The target is UPF0102 protein C0617_16230, from Bacteria.

Target sequence: MTEERLSLGRWGEEQASRFLRRKGMKILDRNMRTPVGEIDIVARLGKTLVFVEVKTRSSDAFGSPQEAVGPAKQRQILRTAQWYLGAGKGRGLQPRFDVVAVRPGQGGAASIEHIEDAFGA

Starting nanobody, numbered sequentially along the chain: QWQLVESGGGLVQAGGSLRLSCTASGFTSSNYDVGWYRQTAGNEREWVAFIDTSGNAYYADSVKGRFTISRDNAKNTVYLQMNSLKPEDTAVYYCAAWDDDDDDDDAYWGQGTPVTVSS

Predicted starting complex, target first:
């Protein structure tokens, strides 16, 4: 993975985090690692525990905005979320799995698409 | 000193409209994300809409198609046009500007403007 892709990924995650906070979510964890996988952002919205996959693109040339998180990645995210919940975190909260797609916009702004409840357990 | 002042709240019948204003002083509000939030007694404040520095607007599902957020830079004001109001929209409405300098967890909040929608 090149340094440019790593920098773009960090920027995209920061843009997603700010966007979710502006929507009233509380960021609980970023780059949350477990023995079974990693989740980009864990957030809370009221009684909902939101597990977020961030997709950062430099342009539309890499695919459509509607490109889905693949089945293998979905399974990894679900397993990681189950591990997180099994550790007693998020008791009484309903899990939800979201995707946030981020692209650079004009003047350093982000163009963001938020797909709520993008996949389920 | 940063200040946000909400206005335009009041009593309105269901199906009616109100326009809320959030006027900034001490800073240029178009340089920040500005949002509208609402709260009923005993409940957590909930997000309604926000407008980013590029002018992109985002809405909670419960208000999409009925509410519109906008900026008037000449007046340093952000508006929330609320149409087709329902009794469920009854709340105290707050605006907030999100400071993203260094530590981006803080917002500046207005005092709130009450909205009552009668059936």
């Amino acid at each position: 993975m090149t340094e440019e892709r790593l920098s773009l990924g960090r920027w995209g995650e920061e843009q997603a985090s700010r966007f979710l906070r502006r929507k009233g979510m509380k960021i609980l964890d970023r780059n949350m690692r477990t023995p079974v996988g990693e989740i980009d952002i864990v957030a809370r919205l009221g009684k909902t525990l939101v597990f977020v996959e961030v997709k950062t693109r430099s342009s539309d040339a890499f695919g459509s905005p509607q490109e889905a998180v693949g089945p293998a990645k979905q399974r990894q995210i679900l397993r990681t979320a189950q591990w997180y919940l099994g550790a007693g975190k998020g008791r009484g909260l309903q899990p939800r799995f979201d995707v946030v797609a981020v692209r650079p916009g004009q003047g350093g702004a982000a163009s963001i698409e938020h797909i709520e409840d993008a996949f389920g357990a | 000193q940063w200040q946000l002042v909400e206005s335009g709240g009041g009593l309105v019948q269901a199906g009616g409209s109100l326009r809320l204003s959030c006027t900034a002083s001490g800073f240029t509000s178009s340089n920040y994300d500005v949002g509208w939030y609402r709260q009923t007694a005993g409940n957590e404040r909930e997000w309604v809409a926000f407008i980013d520095t590029s002018g992109n607007a985002y809405y909670a599902d419960s208000v999409k198609g009925r509410f519109t957020i906008s900026r008037d830079n000449a007046k340093n004001t952000v508006y929330l046009q609320m149409n087709s109001l329902k009794p469920e929209d009854t709340a105290v409405y707050y605006c907030a500007a999100w400071d993203d300098d260094d530590d981006d967890d803080d917002a500046y909040w207005g005092q709130g403007t009450p909205v009552t929608v009668s059936s």

All structures and binding effects described here are computed, not measured.

The first design, p.Asp104Gln + p.Asp105Trp, is predicted to bind much more weakly than the starting nanobody, which remains the template. In the binder's CDR3, Asp104 only grazes target Arg21 and Asp105 has no stable partner, yet the variant cannot be placed reliably. These sparse contacts do not explain the loss.

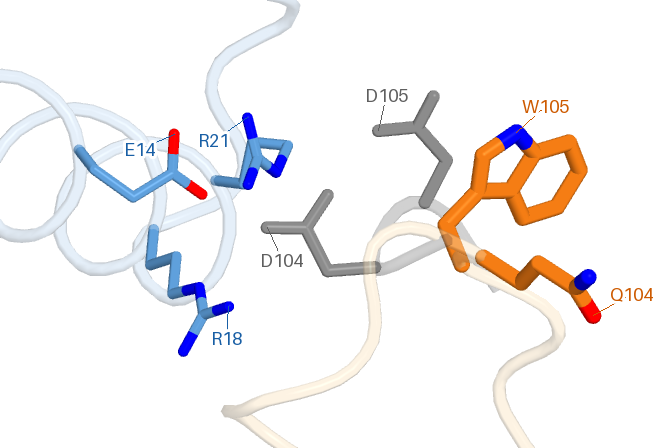
p.Asp104Gln + p.Asp105Trp is overlaid on the earlier pose near target Glu14, Arg18 and Arg21, with old side chains gray, new ones orange and target residues blue. Only one of the repeated predictions is pictured each time, with dashes for its possible hydrogen bonds; the text goes by what most predictions agree on, which may be fewer bonds.

In CDR1, p.Ser29Val + p.Tyr32Phe is predicted to be tolerated, with no gain, and is not kept. Neither position engages the target before or after becoming more hydrophobic. Elsewhere, binder Asp33 gains a salt bridge to target Arg18 and stops packing against Arg22.

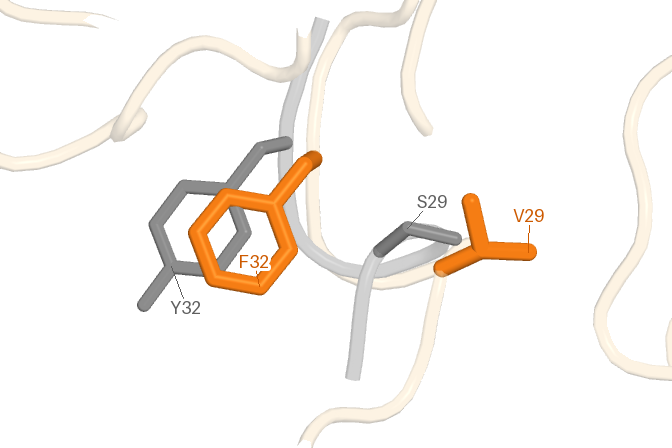
p.Ser29Val + p.Tyr32Phe is shown with no target residue close enough to draw.

With p.Tyr58Val + p.Asp104Glu, the nanobody is expected to be a far weaker binder. The template's Tyr58, in CDR2, rests against target Phe19, whereas Asp104 is peripheral. The variant has no dependable binding mode. Since glutamate preserves the charge, the missing aromatic ring is the likelier cause, though the swaps are not separated.

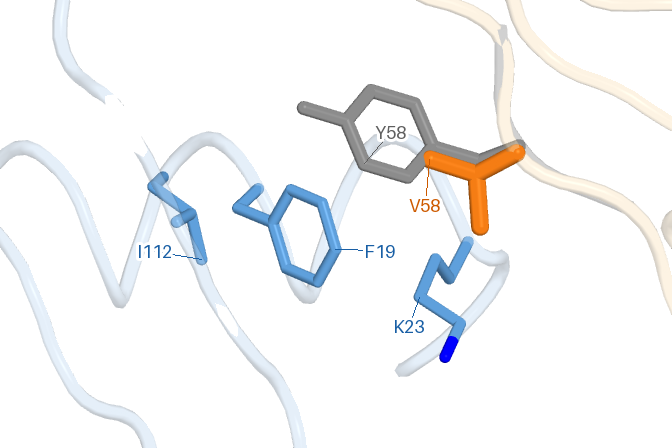
p.Tyr58Val is overlaid on the earlier pose beside target Phe19, Lys23 and Ile112.

The single swap p.Asn56Tyr is inferior by the score. Asn56 in CDR2 lightly brushes target Ala110, and with tyrosine there the placement of the binder becomes uncertain. The larger side chain appears unhelpful in this template, for reasons the contacts leave open.

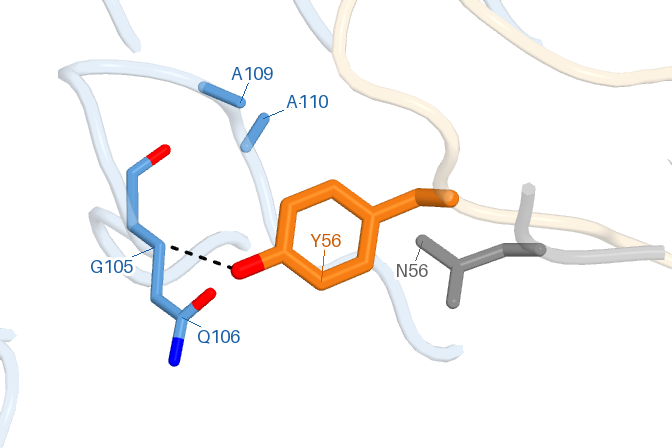
p.Asn56Tyr appears with target Gly105, Gln106, Ala109 and Ala110.

Predicted binding is essentially unchanged by p.Asp104Ser, and the template stays the same. Serine, like aspartate, makes only glancing contact with target Arg21, suggesting that this CDR3 position does not need a negative charge.

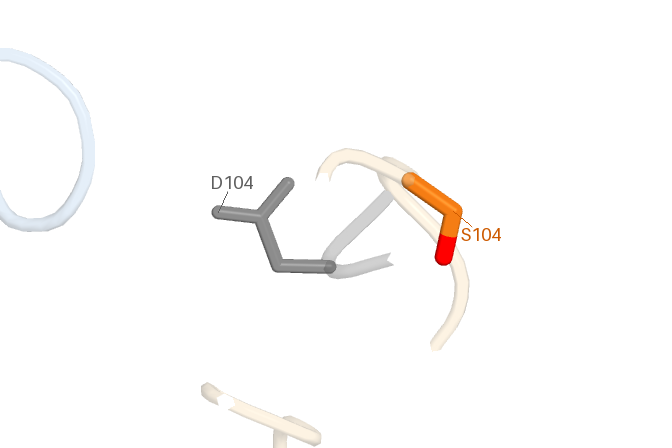
p.Asp104Ser is shown with the old binder overlaid on the new pose and no target residue in drawing range.

The design p.Ser54Gly + p.Asp103Glu is predicted to bind more tightly and becomes the template. Glycine gives up a faint CDR2 contact with target Ala109, and CDR3 position 103 has no steady partner with either acid. Binder Asp105, however, gains a salt bridge to target Arg22. An indirect adjustment of the loops may be responsible, but neither swap can be credited alone.

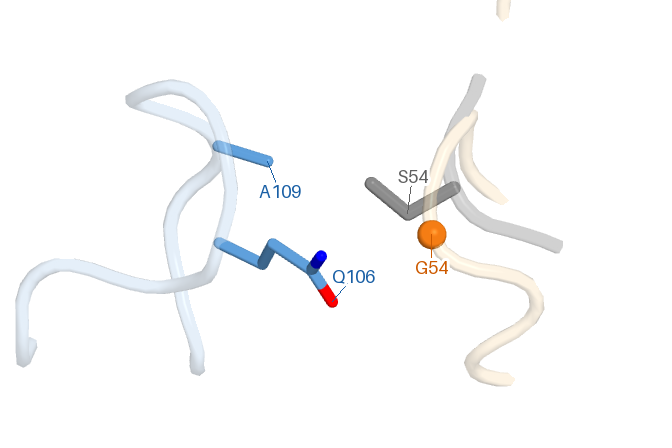
p.Ser54Gly is drawn beside target Gln106 and Ala109.

On this template, p.Gly54Ala + p.Ala57Thr is about equal by the score and is not adopted. Ala54 restores a light touch on target Ala109, while binder position 57 remains without a lasting contact. Both CDR2 swaps seem to lie at the margin of the interface.

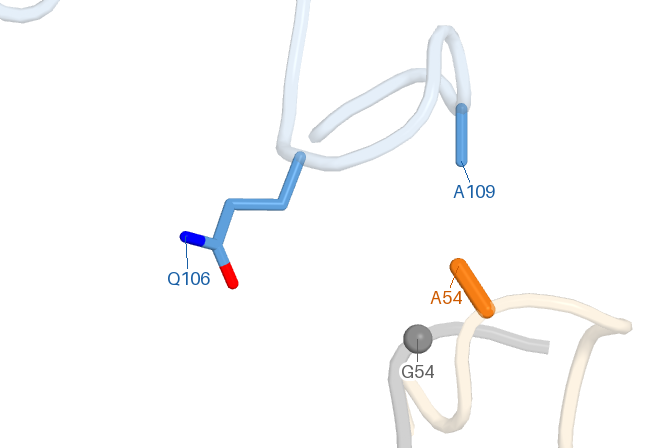
p.Gly54Ala is drawn beside target Gln106 and Ala109.

Combining p.Asn56Gly + p.Asp105Asn is predicted to be severely damaging. In the template, Asp105 forms salt bridges with target Arg21 and Arg22, and Asn56 skims target Ala110. No reliable complex emerges for the variant. Asparagine is similar in size to aspartate but neutral, so lost charge pairing is plausible, although a more flexible CDR2 could contribute.

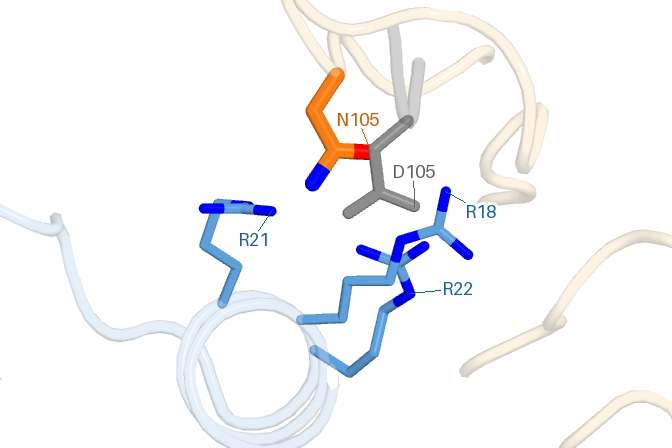
p.Asp105Asn appears with target Arg18, Arg21 and Arg22.

The swap p.Asp106Thr is superior by the score and is carried forward. It removes one charge from the highly acidic CDR3, but neither aspartate nor threonine holds a contact with the target, so the interface offers no direct explanation.

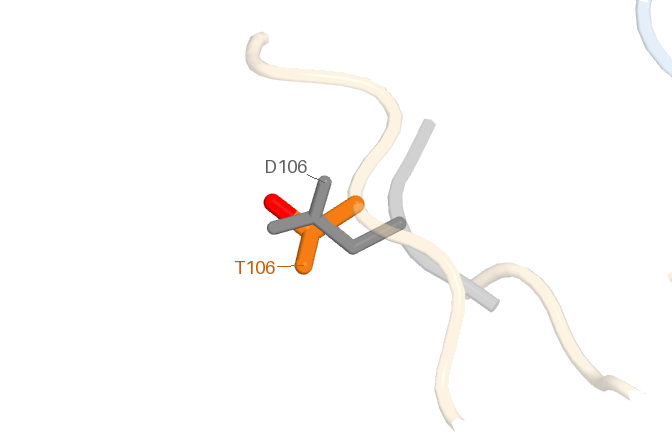
p.Asp106Thr is shown with no target residue near enough to include.

A design carrying p.Asp33Leu + p.Asp105Arg is expected to be a much weaker binder. The template's Asp33, in CDR1, pairs with target Arg18 and Arg22, and its Asp105 pairs with Arg21 and Arg22. Leucine cannot form salt bridges and arginine should repel this basic helix, which probably explains why the variant finds no convincing orientation.

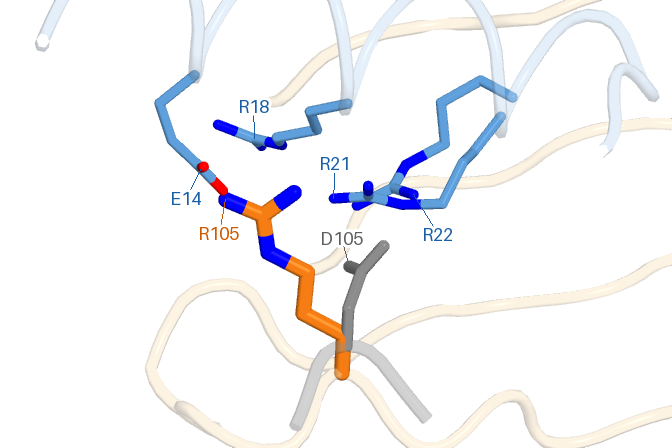
p.Asp105Arg is overlaid on the earlier pose with target Glu14, Arg18, Arg21 and Arg22.

On its own, p.Tyr58Leu is predicted to be highly damaging. It replaces the CDR2 ring that lies against target Phe19, and the modelled complex becomes unreliable. Hydrophobicity alone seems insufficient here, as leucine lacks the flat face, reach and hydroxyl of tyrosine.

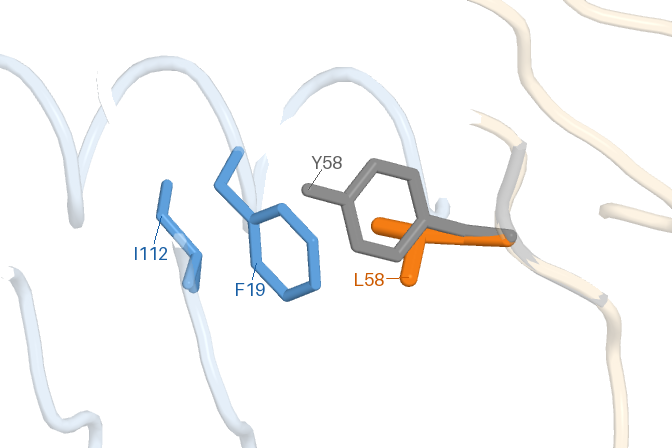
p.Tyr58Leu is overlaid on the earlier pose next to target Phe19 and Ile112.

The p.Phe50Tyr + p.Asp105Thr design is predicted to bind far more weakly. Phe50 in CDR2 nestles against target Phe19 and Arg22, while binder Asp105 bridges to Arg21 and Arg22. The variant cannot be positioned with confidence. The cost could come from putting a hydroxyl into a packed site, from removing the charge, or from both.

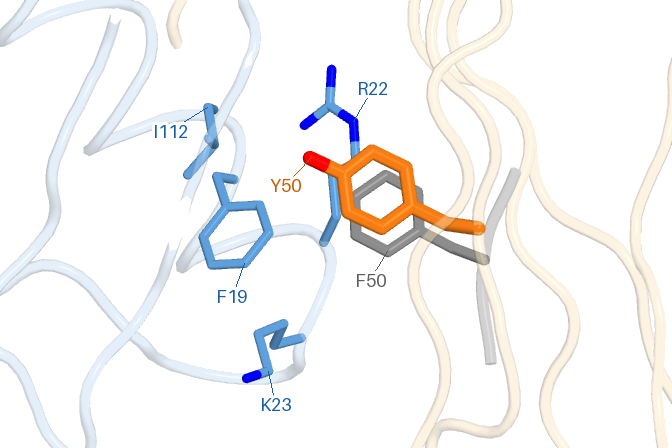
p.Phe50Tyr appears among target Phe19, Arg22, Lys23 and Ile112.

With p.Asp100Ile, the nanobody is expected to be a stronger binder, and this design becomes the template. Asp100 in CDR3 forms a salt bridge with target Arg18, whereas Ile100 packs against that residue and makes a backbone hydrogen bond to it. Arginine has a nonpolar stem as well as a charged tip, and the new fit apparently outweighs the lost ion pair.

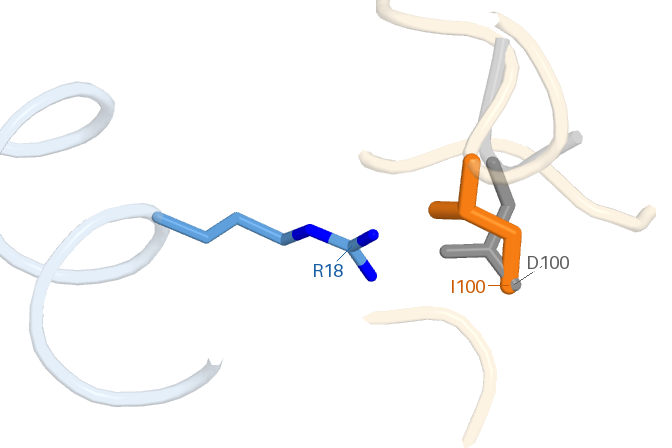
p.Asp100Ile is drawn with target Arg18.

By the score, p.Tyr58Met is greatly inferior. In the current template, Tyr58 contacts both target Phe19 and Ile112 and hydrogen-bonds to the Ile112 backbone. The methionine variant has no well-defined placement. A flexible thioether presumably cannot replace a rigid ring that also supplies a hydrogen bond.

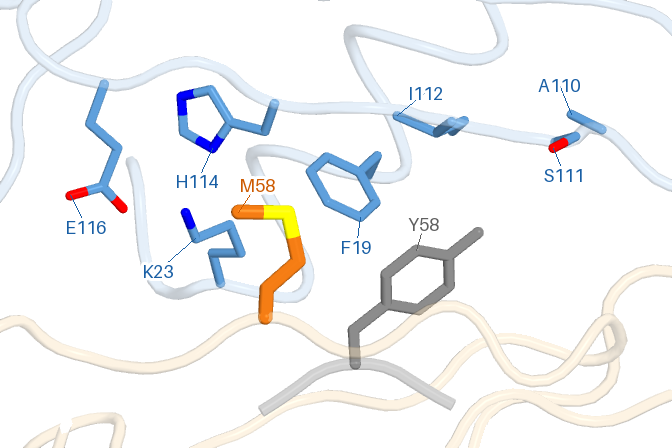
p.Tyr58Met is shown with target residues including Phe19, Lys23 and Ile112.

The CDR2 pair p.Asp52Ala + p.Tyr58Pro is predicted to be very damaging. Ala52 loses a marginal contact with target Ala110. Pro58 still meets target Phe19 but loses both the packing and the hydrogen bond at Ile112. Other contacts rearrange: binder Asn56 moves its hydrogen bond from the backbone of target Ala110 to that of Ile112, and binder Thr53 and Asp102 reach target Ala109 and Arg18, respectively. These gains evidently do not compensate.

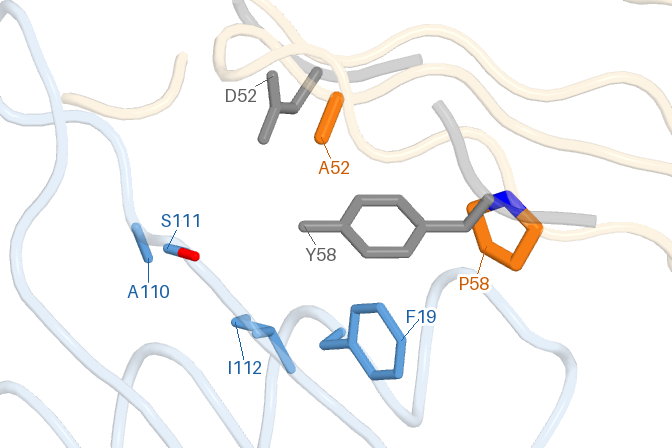
p.Asp52Ala + p.Tyr58Pro appears with target Phe19, Ala110, Ser111 and Ile112.

The design p.Asp52Asn + p.Asn56Tyr is predicted to bind more tightly, and both swaps enter the template. Where binder Asp52 scarcely reaches target Ala110, Asn52 hydrogen-bonds to its backbone, a role previously held by Asn56. Tyr56 lies across target Gly105, Ala109, Ala110 and Ser111 and hydrogen-bonds to the Gln106 backbone. Since p.Asn56Tyr alone is unfavorable in the starting nanobody, Asn52 may enable the ring by taking over the Ala110 bond, although the intervening swaps could also matter.

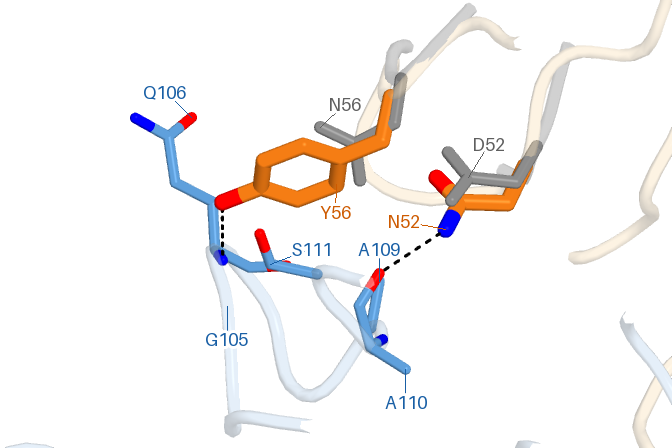
p.Asp52Asn + p.Asn56Tyr is drawn with target Gly105, Gln106, Ala109, Ala110 and Ser111.

Introducing p.Asp33Tyr is expected to give a much weaker binder, and the template is retained. Asp33 in CDR1 forms a salt bridge with target Arg22, and the tyrosine variant yields no trustworthy complex. Loss of the charge is the simplest reading, with added bulk a possible further cost.

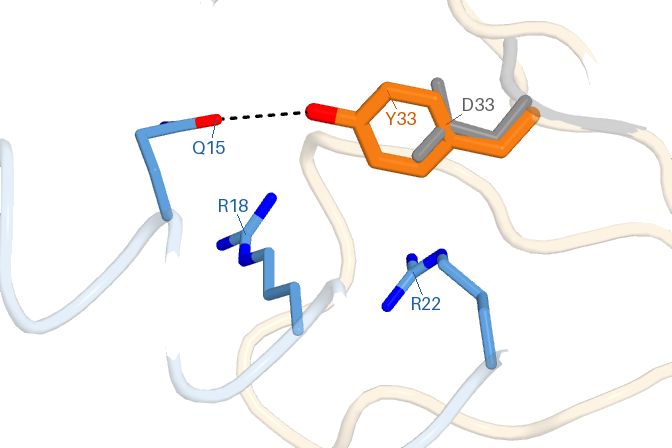
p.Asp33Tyr appears beside target Gln15, Arg18 and Arg22.

The best design overall carries p.Asp52Asn + p.Ser54Gly + p.Asn56Tyr + p.Asp100Ile + p.Asp103Glu + p.Asp106Thr. It is predicted to bind much more tightly than the starting nanobody, and its interface is modelled with confidence.

Final sequence: QWQLVESGGGLVQAGGSLRLSCTASGFTSSNYDVGWYRQTAGNEREWVAFINTGGYAYYADSVKGRFTISRDNAKNTVYLQMNSLKPEDTAVYYCAAWDIDDEDDTAYWGQGTPVTVSS

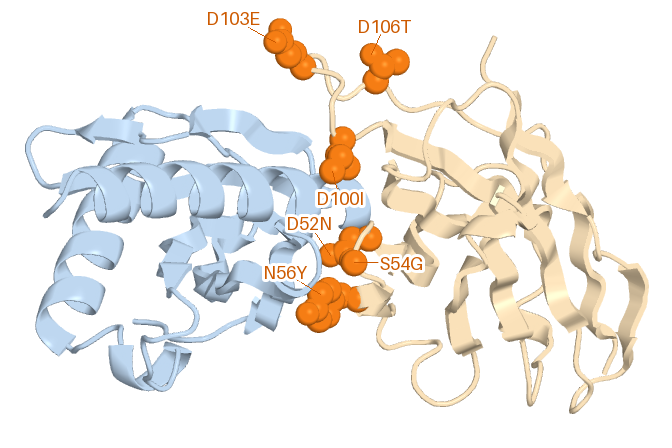
The whole final complex shows the target in pale blue, the binder in pale orange and side chains that differ from the start as orange spheres.

The predictions favor a binder that engages both the target's basic helix, from Arg18 to Lys23, and its strand residues between Gly105 and Ile112. On the helix, the acidic side chains of binder Asp33 and Asp105 pair with target Arg22, and Asp105 also pairs with Arg21. Aromatic binder residues surround these charges: Phe50 meets target Phe19 and Arg22, Trp98 meets Arg22, framework Trp47 meets Lys23, and framework Tyr37 hydrogen-bonds to the Arg22 backbone. Of these, Tyr37, Trp47 and Trp98 are untested by swaps. Acid is not favored everywhere in CDR3, since threonine is preferred at 106 and isoleucine at 100, although Ile100 keeps only its backbone hydrogen bond to target Arg18 in the final model.

On the strands, the predictions favor side chains that hydrogen-bond to the target backbone, with binder Asn52 and Tyr56 introduced together. Binder Tyr58 links the two surfaces through target Phe19 and Ile112, and every design replacing it fares far worse. The other changes to avoid are removing the acid at binder position 33 or 105, with the caveat that Asp105 is only ever swapped alongside another residue.